The target is a ubiquitin-like domain-containing protein from the green algal family Scenedesmaceae; the sequence may represent one domain of it.

Target sequence: MDLGQLEATKAAWGDERAKEIAQEEGQDCSIVLQLPDGTQHPHTFKMGATVAYVKLQVEQAYSIPMGKQKLTTSQGKTLIDPLSLADCPGITPDAACLVLVSEIGE

Starting nanobody, numbered sequentially rather than by an antibody scheme: DVQLVESGGGLVQAGGSLGLSCAASGTISSINLMGWYRQAPGKQREMVATSYSNGNTEYADSAKGRFTISRDNAKNTVYLQMNSLKPEDTAVYYCNYLQFGGGVVKGNYWGQGTQVTVSS

Predicted complex (target, then binder):
């Protein structure tokens, strides 16, 4: 179904918009989020999810405003908001990936 | 749908300045993130500066002190003033618009890119 139209998350937006957004597409990716306090929290995201979507989930779960978040891989690569996880270097569906969450301006 | 038009790129000597602009048109959300990203040949695309709709901004370390992002919400336009340009700033600069709503990303839009070339 090529709607380009939004079956937007029906609870959130309107019928058609959720399908324009890739956060529900692709293979599962196991992401371990290491928070600024050093604690590690396993999560699952779809490879089609953007880094912005991941930051939104971090804000909801841990109360770190997404505009203050910096996400980096264990290899030191900064993940940029508009890229999908599939386009991020060092992120693969084949193994759990450690992603460090730091706060900017603290 | 949102369409982005970048402008302001070009050739400039090291030490010079350029201003980029990115105008968004179409269905504009109240909660959004606009920003500038760049990609040099053989390198991955990287963030340069971002402006969240609530006024928060972020700069890459390489941009701090030299580049300033600003926005004009009435025109749905984001600007990047680049001063003290260096040859390593040479790249295609892309505007991005992320649209949020209902706890999710509702849209993710890229401009066509504008070339910035800094000669020594």
């Amino acid at each position: 179904m090529d709607l380009g139209q939004l079956e937007a998350t029906k609870a959130a937006w309107g019928d058609e918009r959720a399908k324009e957004i890739a956060q529900e597409e692709g293979q599962d990716c196991s992401i371990v989020l290491q928070l600024p306090d050093g604690t590690q929290h396993p999560h699952t995201f779809k490879m089609g999810a953007t880094v912005a979507y991941v930051k939104l989930q971090v804000e909801q779960a841990y109360s770190i405003p997404m505009g203050k978040q910096k996400l980096t891989t264990s290899q030191g690569k900064t993940l940029i908001d508009p890229l999908s996880l599939a386009d991020c270097p060092g992120i693969t569906p084949d193994a759990a990936c450690l992603v460090l969450v730091s706060e900017i301006g603290e | 749908d949102v369409q982005l038009v970048e402008s302001g790129g070009g050739l400039v000597q090291a030490g010079g300045s350029l201003g980029l602009s990115c105008a968004a048109s179409g269905t504009i959300s109240s909660i959004n993130l606009m920003g500038w990203y760049r990609q040099a040949p053989g390198k991955q695309r990287e963030m340069v500066a971002t402006s969240y709709s609530n006024g928060n901004t972020e700069y890459a370390d390489s941009a701090k002190g030299r580049f300033t992002i600003s926005r004009d919400n009435a025109k749905n336009t984001v600007y990047l003033q680049m001063n003290s340009l260096k040859p390593e700033d040479t790249a295609v600069y892309y505007c991005n618009y992320l649209q949020f709503g209902g706890g999710v990303v509702k849209g993710n839009y890229w401009g066509q890119g504008t070339q910035v070339t800094v000669s020594s």

The site combines helical target residues, including A52, Y53, Q57 and M66, with loop residues such as I80, D81 and P82. The nanobody meets it mainly through CDR3, supported by the other CDRs and the framework. All structures and outcomes here are model predictions, not experimental measurements. Each round edits the working design, the best binder so far, and is compared with it.

## Round 1: N56->Y

Binder N56, in CDR2, has no steady target contact. In the computational screen, N56->Y is predicted to strengthen binding, and it is carried forward. The tyrosine packs against target P65, G67 and K68, probably covering surface that asparagine leaves unused. Binder Y52 also gains a hydrogen bond to the target M66 backbone, while binder F100 loses contact with target L56.

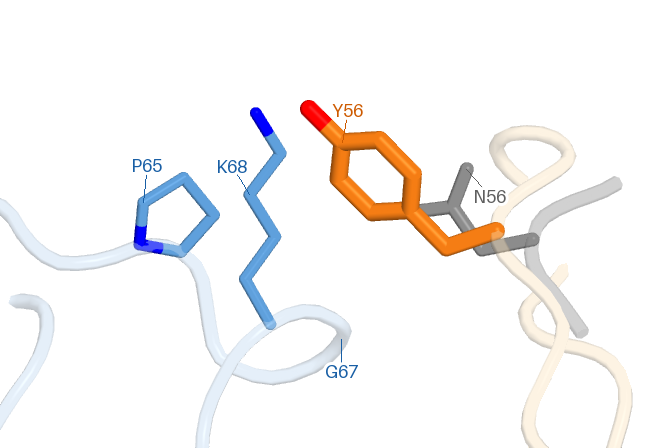
N56->Y beside target P65, G67 and K68, with the old side chain gray, the new one orange and target residues blue. Throughout, dashed lines are the polar contacts of just the one model drawn; the discussion ignores those that don't recur across predictions.

## Round 2: N96->H

Binder N96, in CDR3, rests against target P82. With histidine there, the predicted hold on the target loosens sharply, and the edit is dropped. No reliable pose emerges. The ring may be too large for a spot where binder Y37, L98 and W110 also surround the proline.

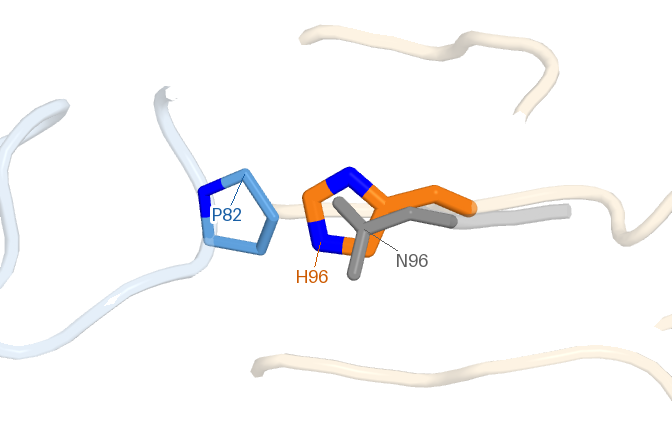
N96->H beside target P82.

## Round 3: L33->F

Binder L33, in CDR1, packs against target D81. If L33->F goes ahead, the working design is expected to remain much the better binder, so leucine stays. The variant cannot be placed with confidence, perhaps because a rigid aromatic ring crowds this position.

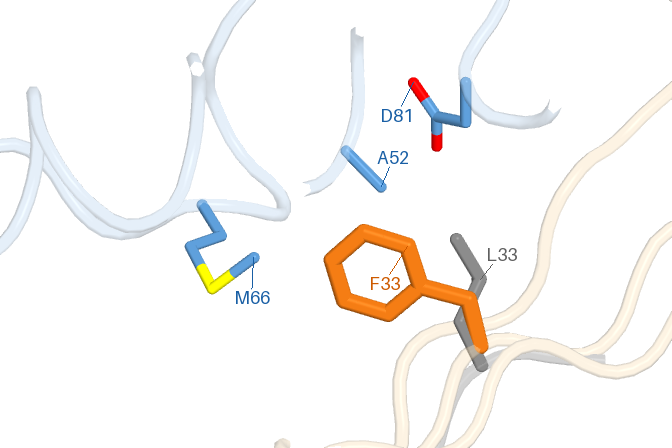
L33->F near target A52, M66 and D81.

## Round 4: Y56->F

Binder Y56 lies against target P65, G67 and K68. Compared with the working design, Y56->F is computed to be about equivalent, and tyrosine is retained. Phenylalanine touches the same residues, suggesting that the ring matters and the hydroxyl adds little.

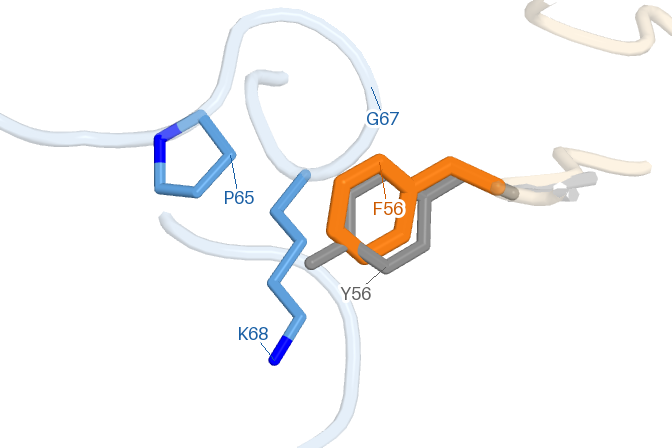
Y56->F beside target P65, G67 and K68.

## Round 5: V105->F

Binder V105, in CDR3, sits against target A52 and Y53. The screen predicts that V105->F weakens binding greatly, and valine stays. No dependable pose results. Although both side chains are hydrophobic, the space beside this helix probably suits only the smaller one.

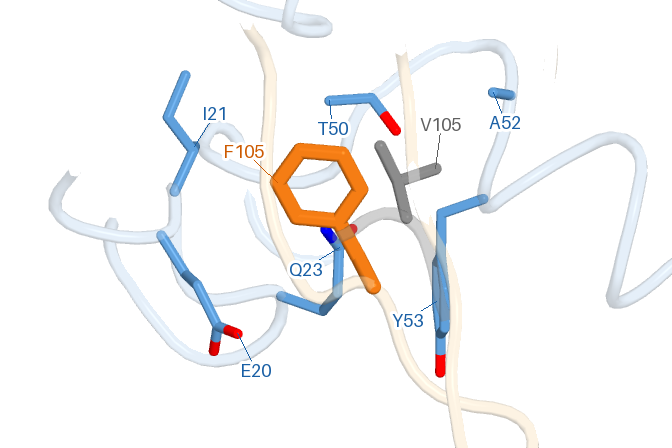
V105->F near target E20, I21, Q23, T50, A52 and Y53.

## Round 6: G103->N

Binder G103, in CDR3, hydrogen-bonds to target Q57 through its backbone. With asparagine present, the modelled hold tightens, and the edit joins the working design. The backbone bond survives, while the new side chain hydrogen-bonds to target Q57 and Q60 and packs against Q60. An amide both donates and accepts hydrogen bonds, which likely suits these glutamines.

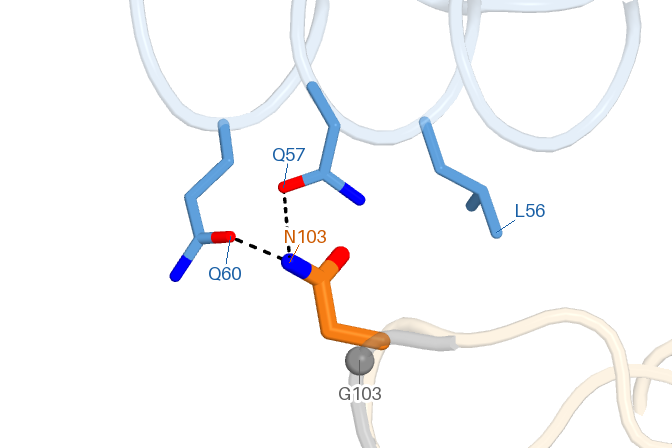
G103->N near target L56, Q57 and Q60.

## Round 7: N108->Q

Binder N108, in CDR3, hydrogen-bonds to the backbone of target P82. If it becomes glutamine, the working design is predicted to bind far better than the variant, which is discarded. The pose becomes uncertain. Since the amide is preserved, the extra methylene is the likely difficulty.

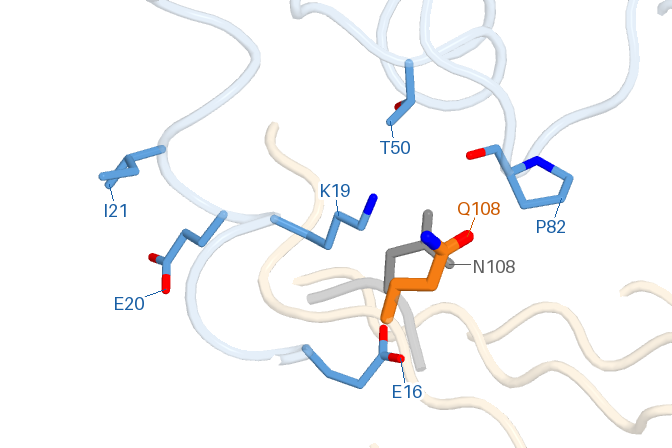
N108->Q near target E16, K19, E20, I21, T50 and P82.

## Round 8: V104->S + N108->S

In CDR3, binder V104 packs against target Y53, and binder N108 bonds to the target P82 backbone. The pair is computed to be far worse than the working design and is not kept. Binder S104 hydrogen-bonds to target Q23 instead, and S108 only grazes target E16, K19 and P82. Binder N103 also loses its backbone bond to target Q57. The losses plausibly outweigh the new bond, but neither edit can be singled out.

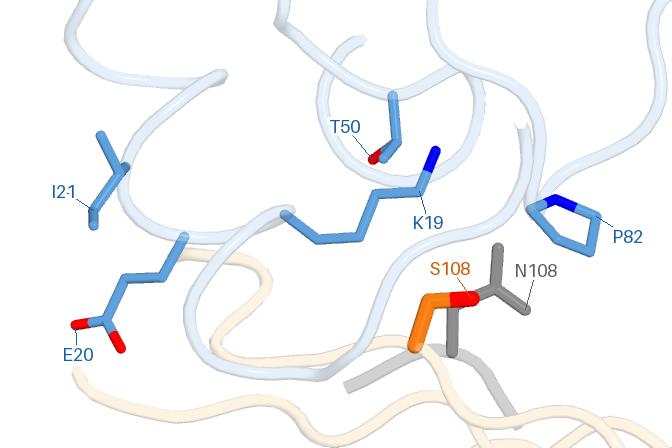
N108->S, one edit of the pair, near target K19, E20, I21, T50 and P82.

## Round 9: Q99->E

Binder Q99, in CDR3, makes no lasting target contact. In the screen, Q99->E is predicted to weaken binding, so glutamine remains. The glutamate makes no lasting contact either, and the contacts do not explain the result.

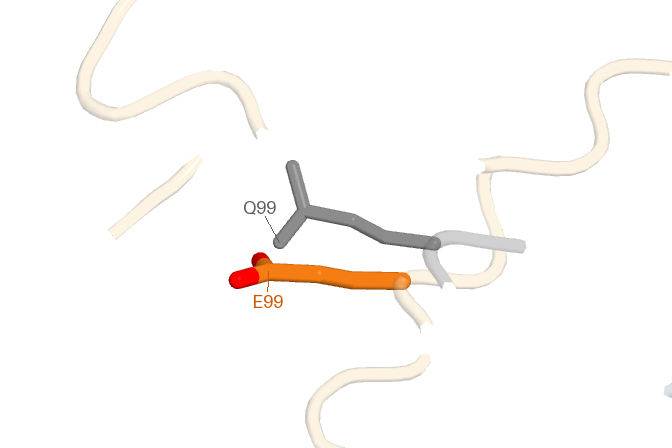
Q99->E, with no target residue close enough to be drawn.

## Round 10: G107->T

Binder G107, in CDR3, lightly brushes target K19 and I21. With threonine present, the hold is expected to loosen greatly, and the edit is rejected. No convincing pose is found. A branched side chain may lack room here, or the loop may need glycine's backbone freedom.

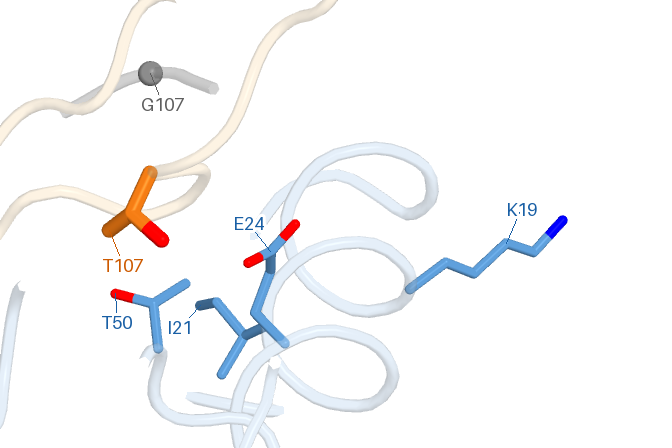
G107->T near target K19, I21, E24 and T50.

## Round 11: Y56->E

The ring of binder Y56 covers target P65, G67 and K68. If glutamate replaces it, the working design is predicted to stay the better binder, so tyrosine remains. Glutamate only skims target G67 and K68 and forms no salt bridge with the lysine. This patch appears to reward a broad ring more than a complementary charge.

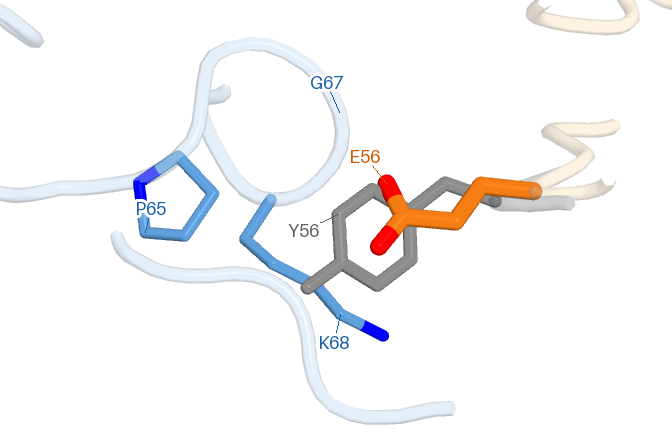
Y56->E beside target P65, G67 and K68.

## Round 12: Y52->N

Binder Y52, in CDR2, packs against target M66 and G67 and hydrogen-bonds to target D81 and the M66 backbone. Against the working design, Y52->N is computed to be far worse and is dropped. Asparagine keeps no steady contact, probably because it is too short to bridge these residues. Elsewhere, binder Q44 meets target P89, and binder K106 approaches the like-charged target R17.

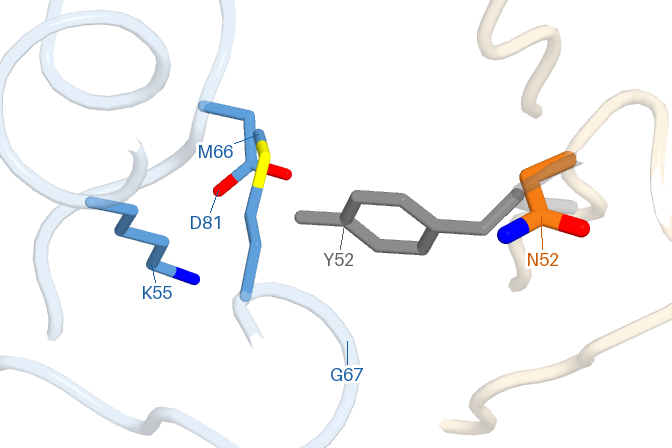
Y52->N near target K55, M66, G67 and D81.

## Round 13: K106->Y

Binder K106, in CDR3, makes only glancing contact with target K19. The screen predicts weaker binding for K106->Y, and lysine is kept. Tyrosine does pack against target W13, but that may not repay the loss of a positive charge near target E16 and E20.

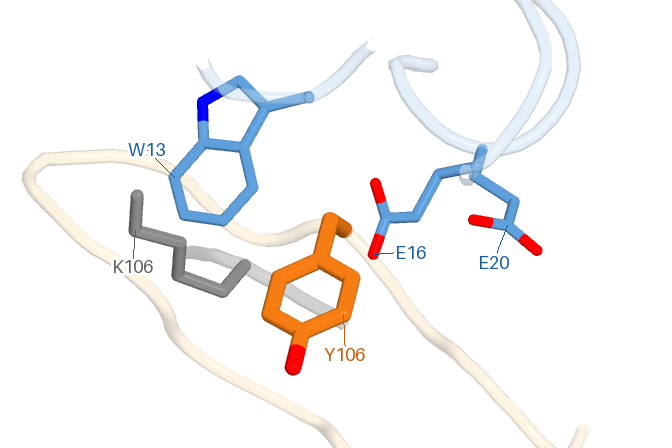
K106->Y near target W13, E16 and E20.

## Round 14: G107->D

Binder G107 sits at the edge of target K19 and I21. With aspartate present, the modelled hold loosens sharply, so glycine stays. As with threonine, no reliable pose emerges, despite the nearby target lysine. The shared result points to limited space or backbone strain more than to charge.

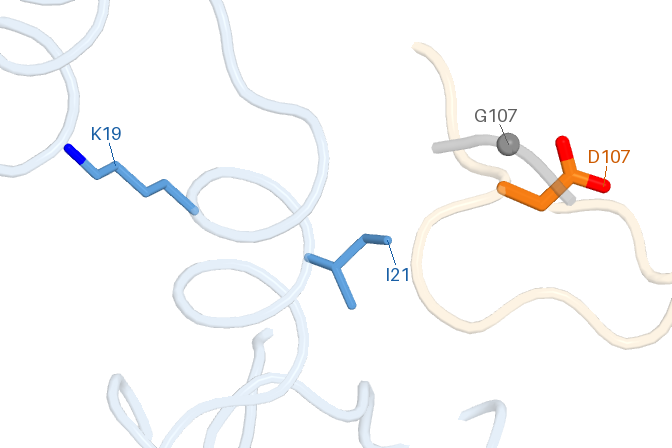
G107->D near target K19 and I21.

## Round 15: Y56->N + G107->A

Binder Y56 packs against target P65, G67 and K68, while binder G107 brushes target K19 and I21. If both edits go ahead, the working design is expected to be much the better binder, and neither is kept. Binder N56 has no steady contact, and A107 only grazes target K19. Binder Y52 gains a bond to the target G67 backbone, but binder L98 loses target P82. Undoing round 1 probably accounts for part of the loss; the share due to alanine is not isolated.

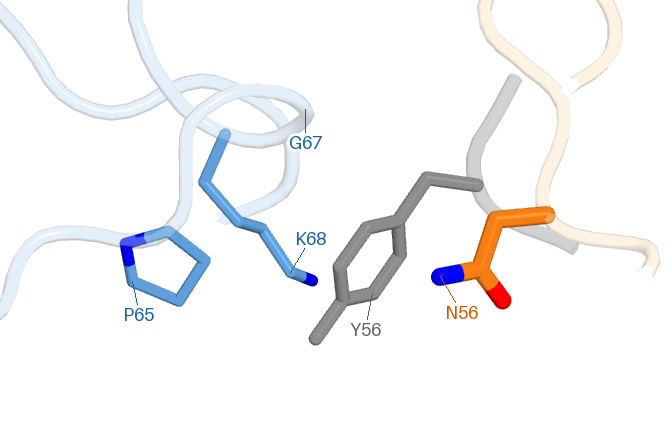
Y56->N, one edit of the pair, beside target P65, G67 and K68.

## Round 16: L33->I

Binder L33 rests on target D81. Compared with the working design, L33->I is computed to bind better and is carried forward. Isoleucine itself makes only faint contact with target A52 and D81. However, binder L98 now packs against target A52 and binder K106 against target E20, while binder Y52 loses its bond to the target M66 backbone. The benefit may be indirect, with a reshaped side chain of the same size letting CDR3 settle.

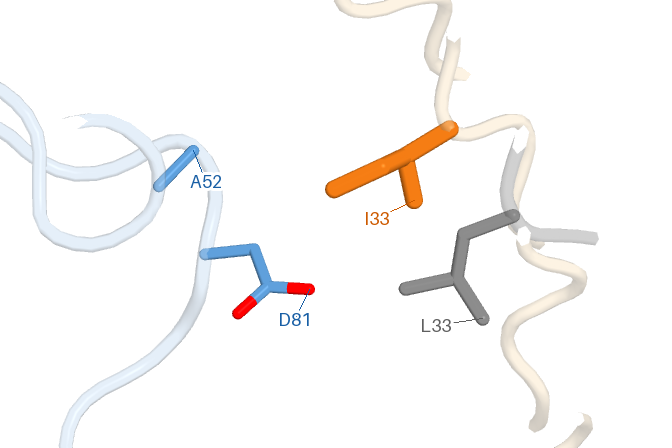
L33->I near target A52 and D81.

## Round 17: N108->Q

In the updated working design, binder N108 packs against target K19 and still bonds to the target P82 backbone. The screen predicts that N108->Q weakens binding greatly, so asparagine remains. This time glutamine keeps the bond and packs against both target residues. Binder L98, however, loses target P82, and binder D1 loses both a backbone bond and a like-charge approach to target E16. The longer side chain may keep its bond only by displacing its neighbours.

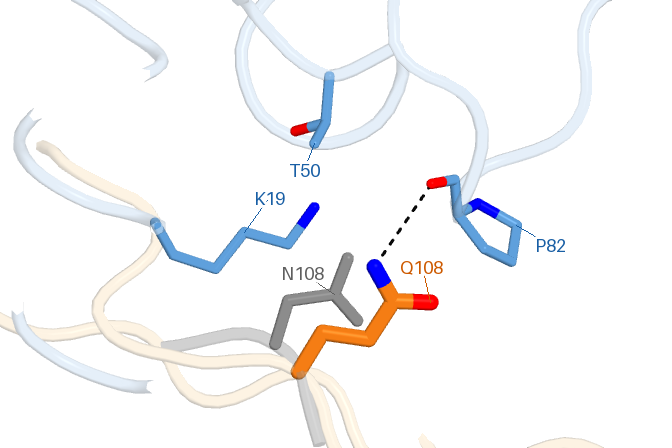
N108->Q near target K19, T50 and P82.

## Round 18: E58->N + L98->I

Binder E58, in CDR2, packs against target I104, and binder L98, in CDR3, against target A52, D81 and P82. With both edits present, the predicted hold tightens, and both are kept. The pose shifts: binder N58 retains target I104 and adds a hydrogen bond to the target G67 backbone, while binder I98 keeps leucine's partners. Binder N108 gains packing on target P82, and binder D1 loses its bond and like-charge approach to target E16. The new bond and adjusted fit may both help, but the edits' contributions cannot be separated.

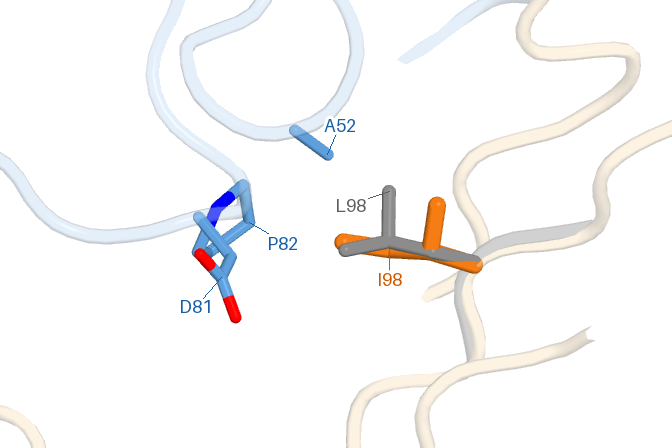
L98->I near target A52, D81 and P82, with the old binder laid onto the new pose.

## The final design

The best design overall carries L33->I + N56->Y + E58->N + L98->I + G103->N. It is predicted to bind far better than the starting nanobody, and its interface is modelled with confidence.

Final sequence: DVQLVESGGGLVQAGGSLGLSCAASGTISSINIMGWYRQAPGKQREMVATSYSNGYTNYADSAKGRFTISRDNAKNTVYLQMNSLKPEDTAVYYCNYIQFGGNVVKGNYWGQGTQVTVSS

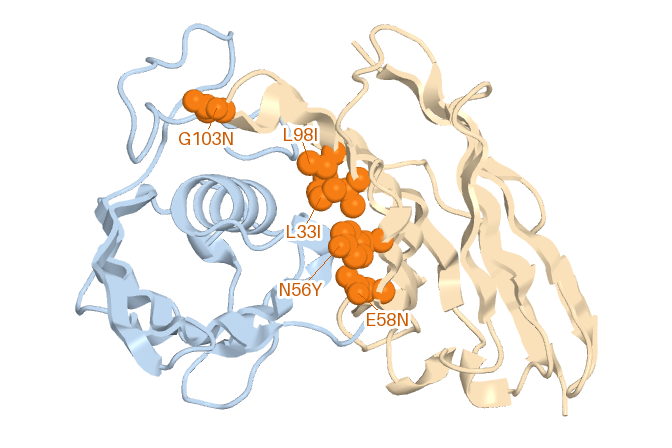
The whole final complex, with the target pale blue, the binder pale orange and side chains that differ from the start as orange spheres.

## What the target wants

The predictions favor a close fit around target I80, D81 and P82, supplied by binder Y37, N96, I98, N108 and W110, with isoleucine at binder position 33. Along target P65 to K68, they favor aromatic rings: tyrosine at binder 52, which also hydrogen-bonds to target K55 and D81 in the final model, and tyrosine or phenylalanine at binder 56. Binder N58 adds a bond to the target backbone there, though it is tested only in a pair.

On the helix bearing target A52 and Y53, binder F100 and the compact V105 provide hydrophobic packing, while asparagine at binder 103 suits target Q57 and Q60. Lysine is preferred to tyrosine at binder 106 and forms a salt bridge with target E20 in the final model.

The predictions disfavor larger side chains at binder 33, 96, 105 and 108, replacing glycine at 107, losing the rings at 52 or 56, and placing glutamate at 99.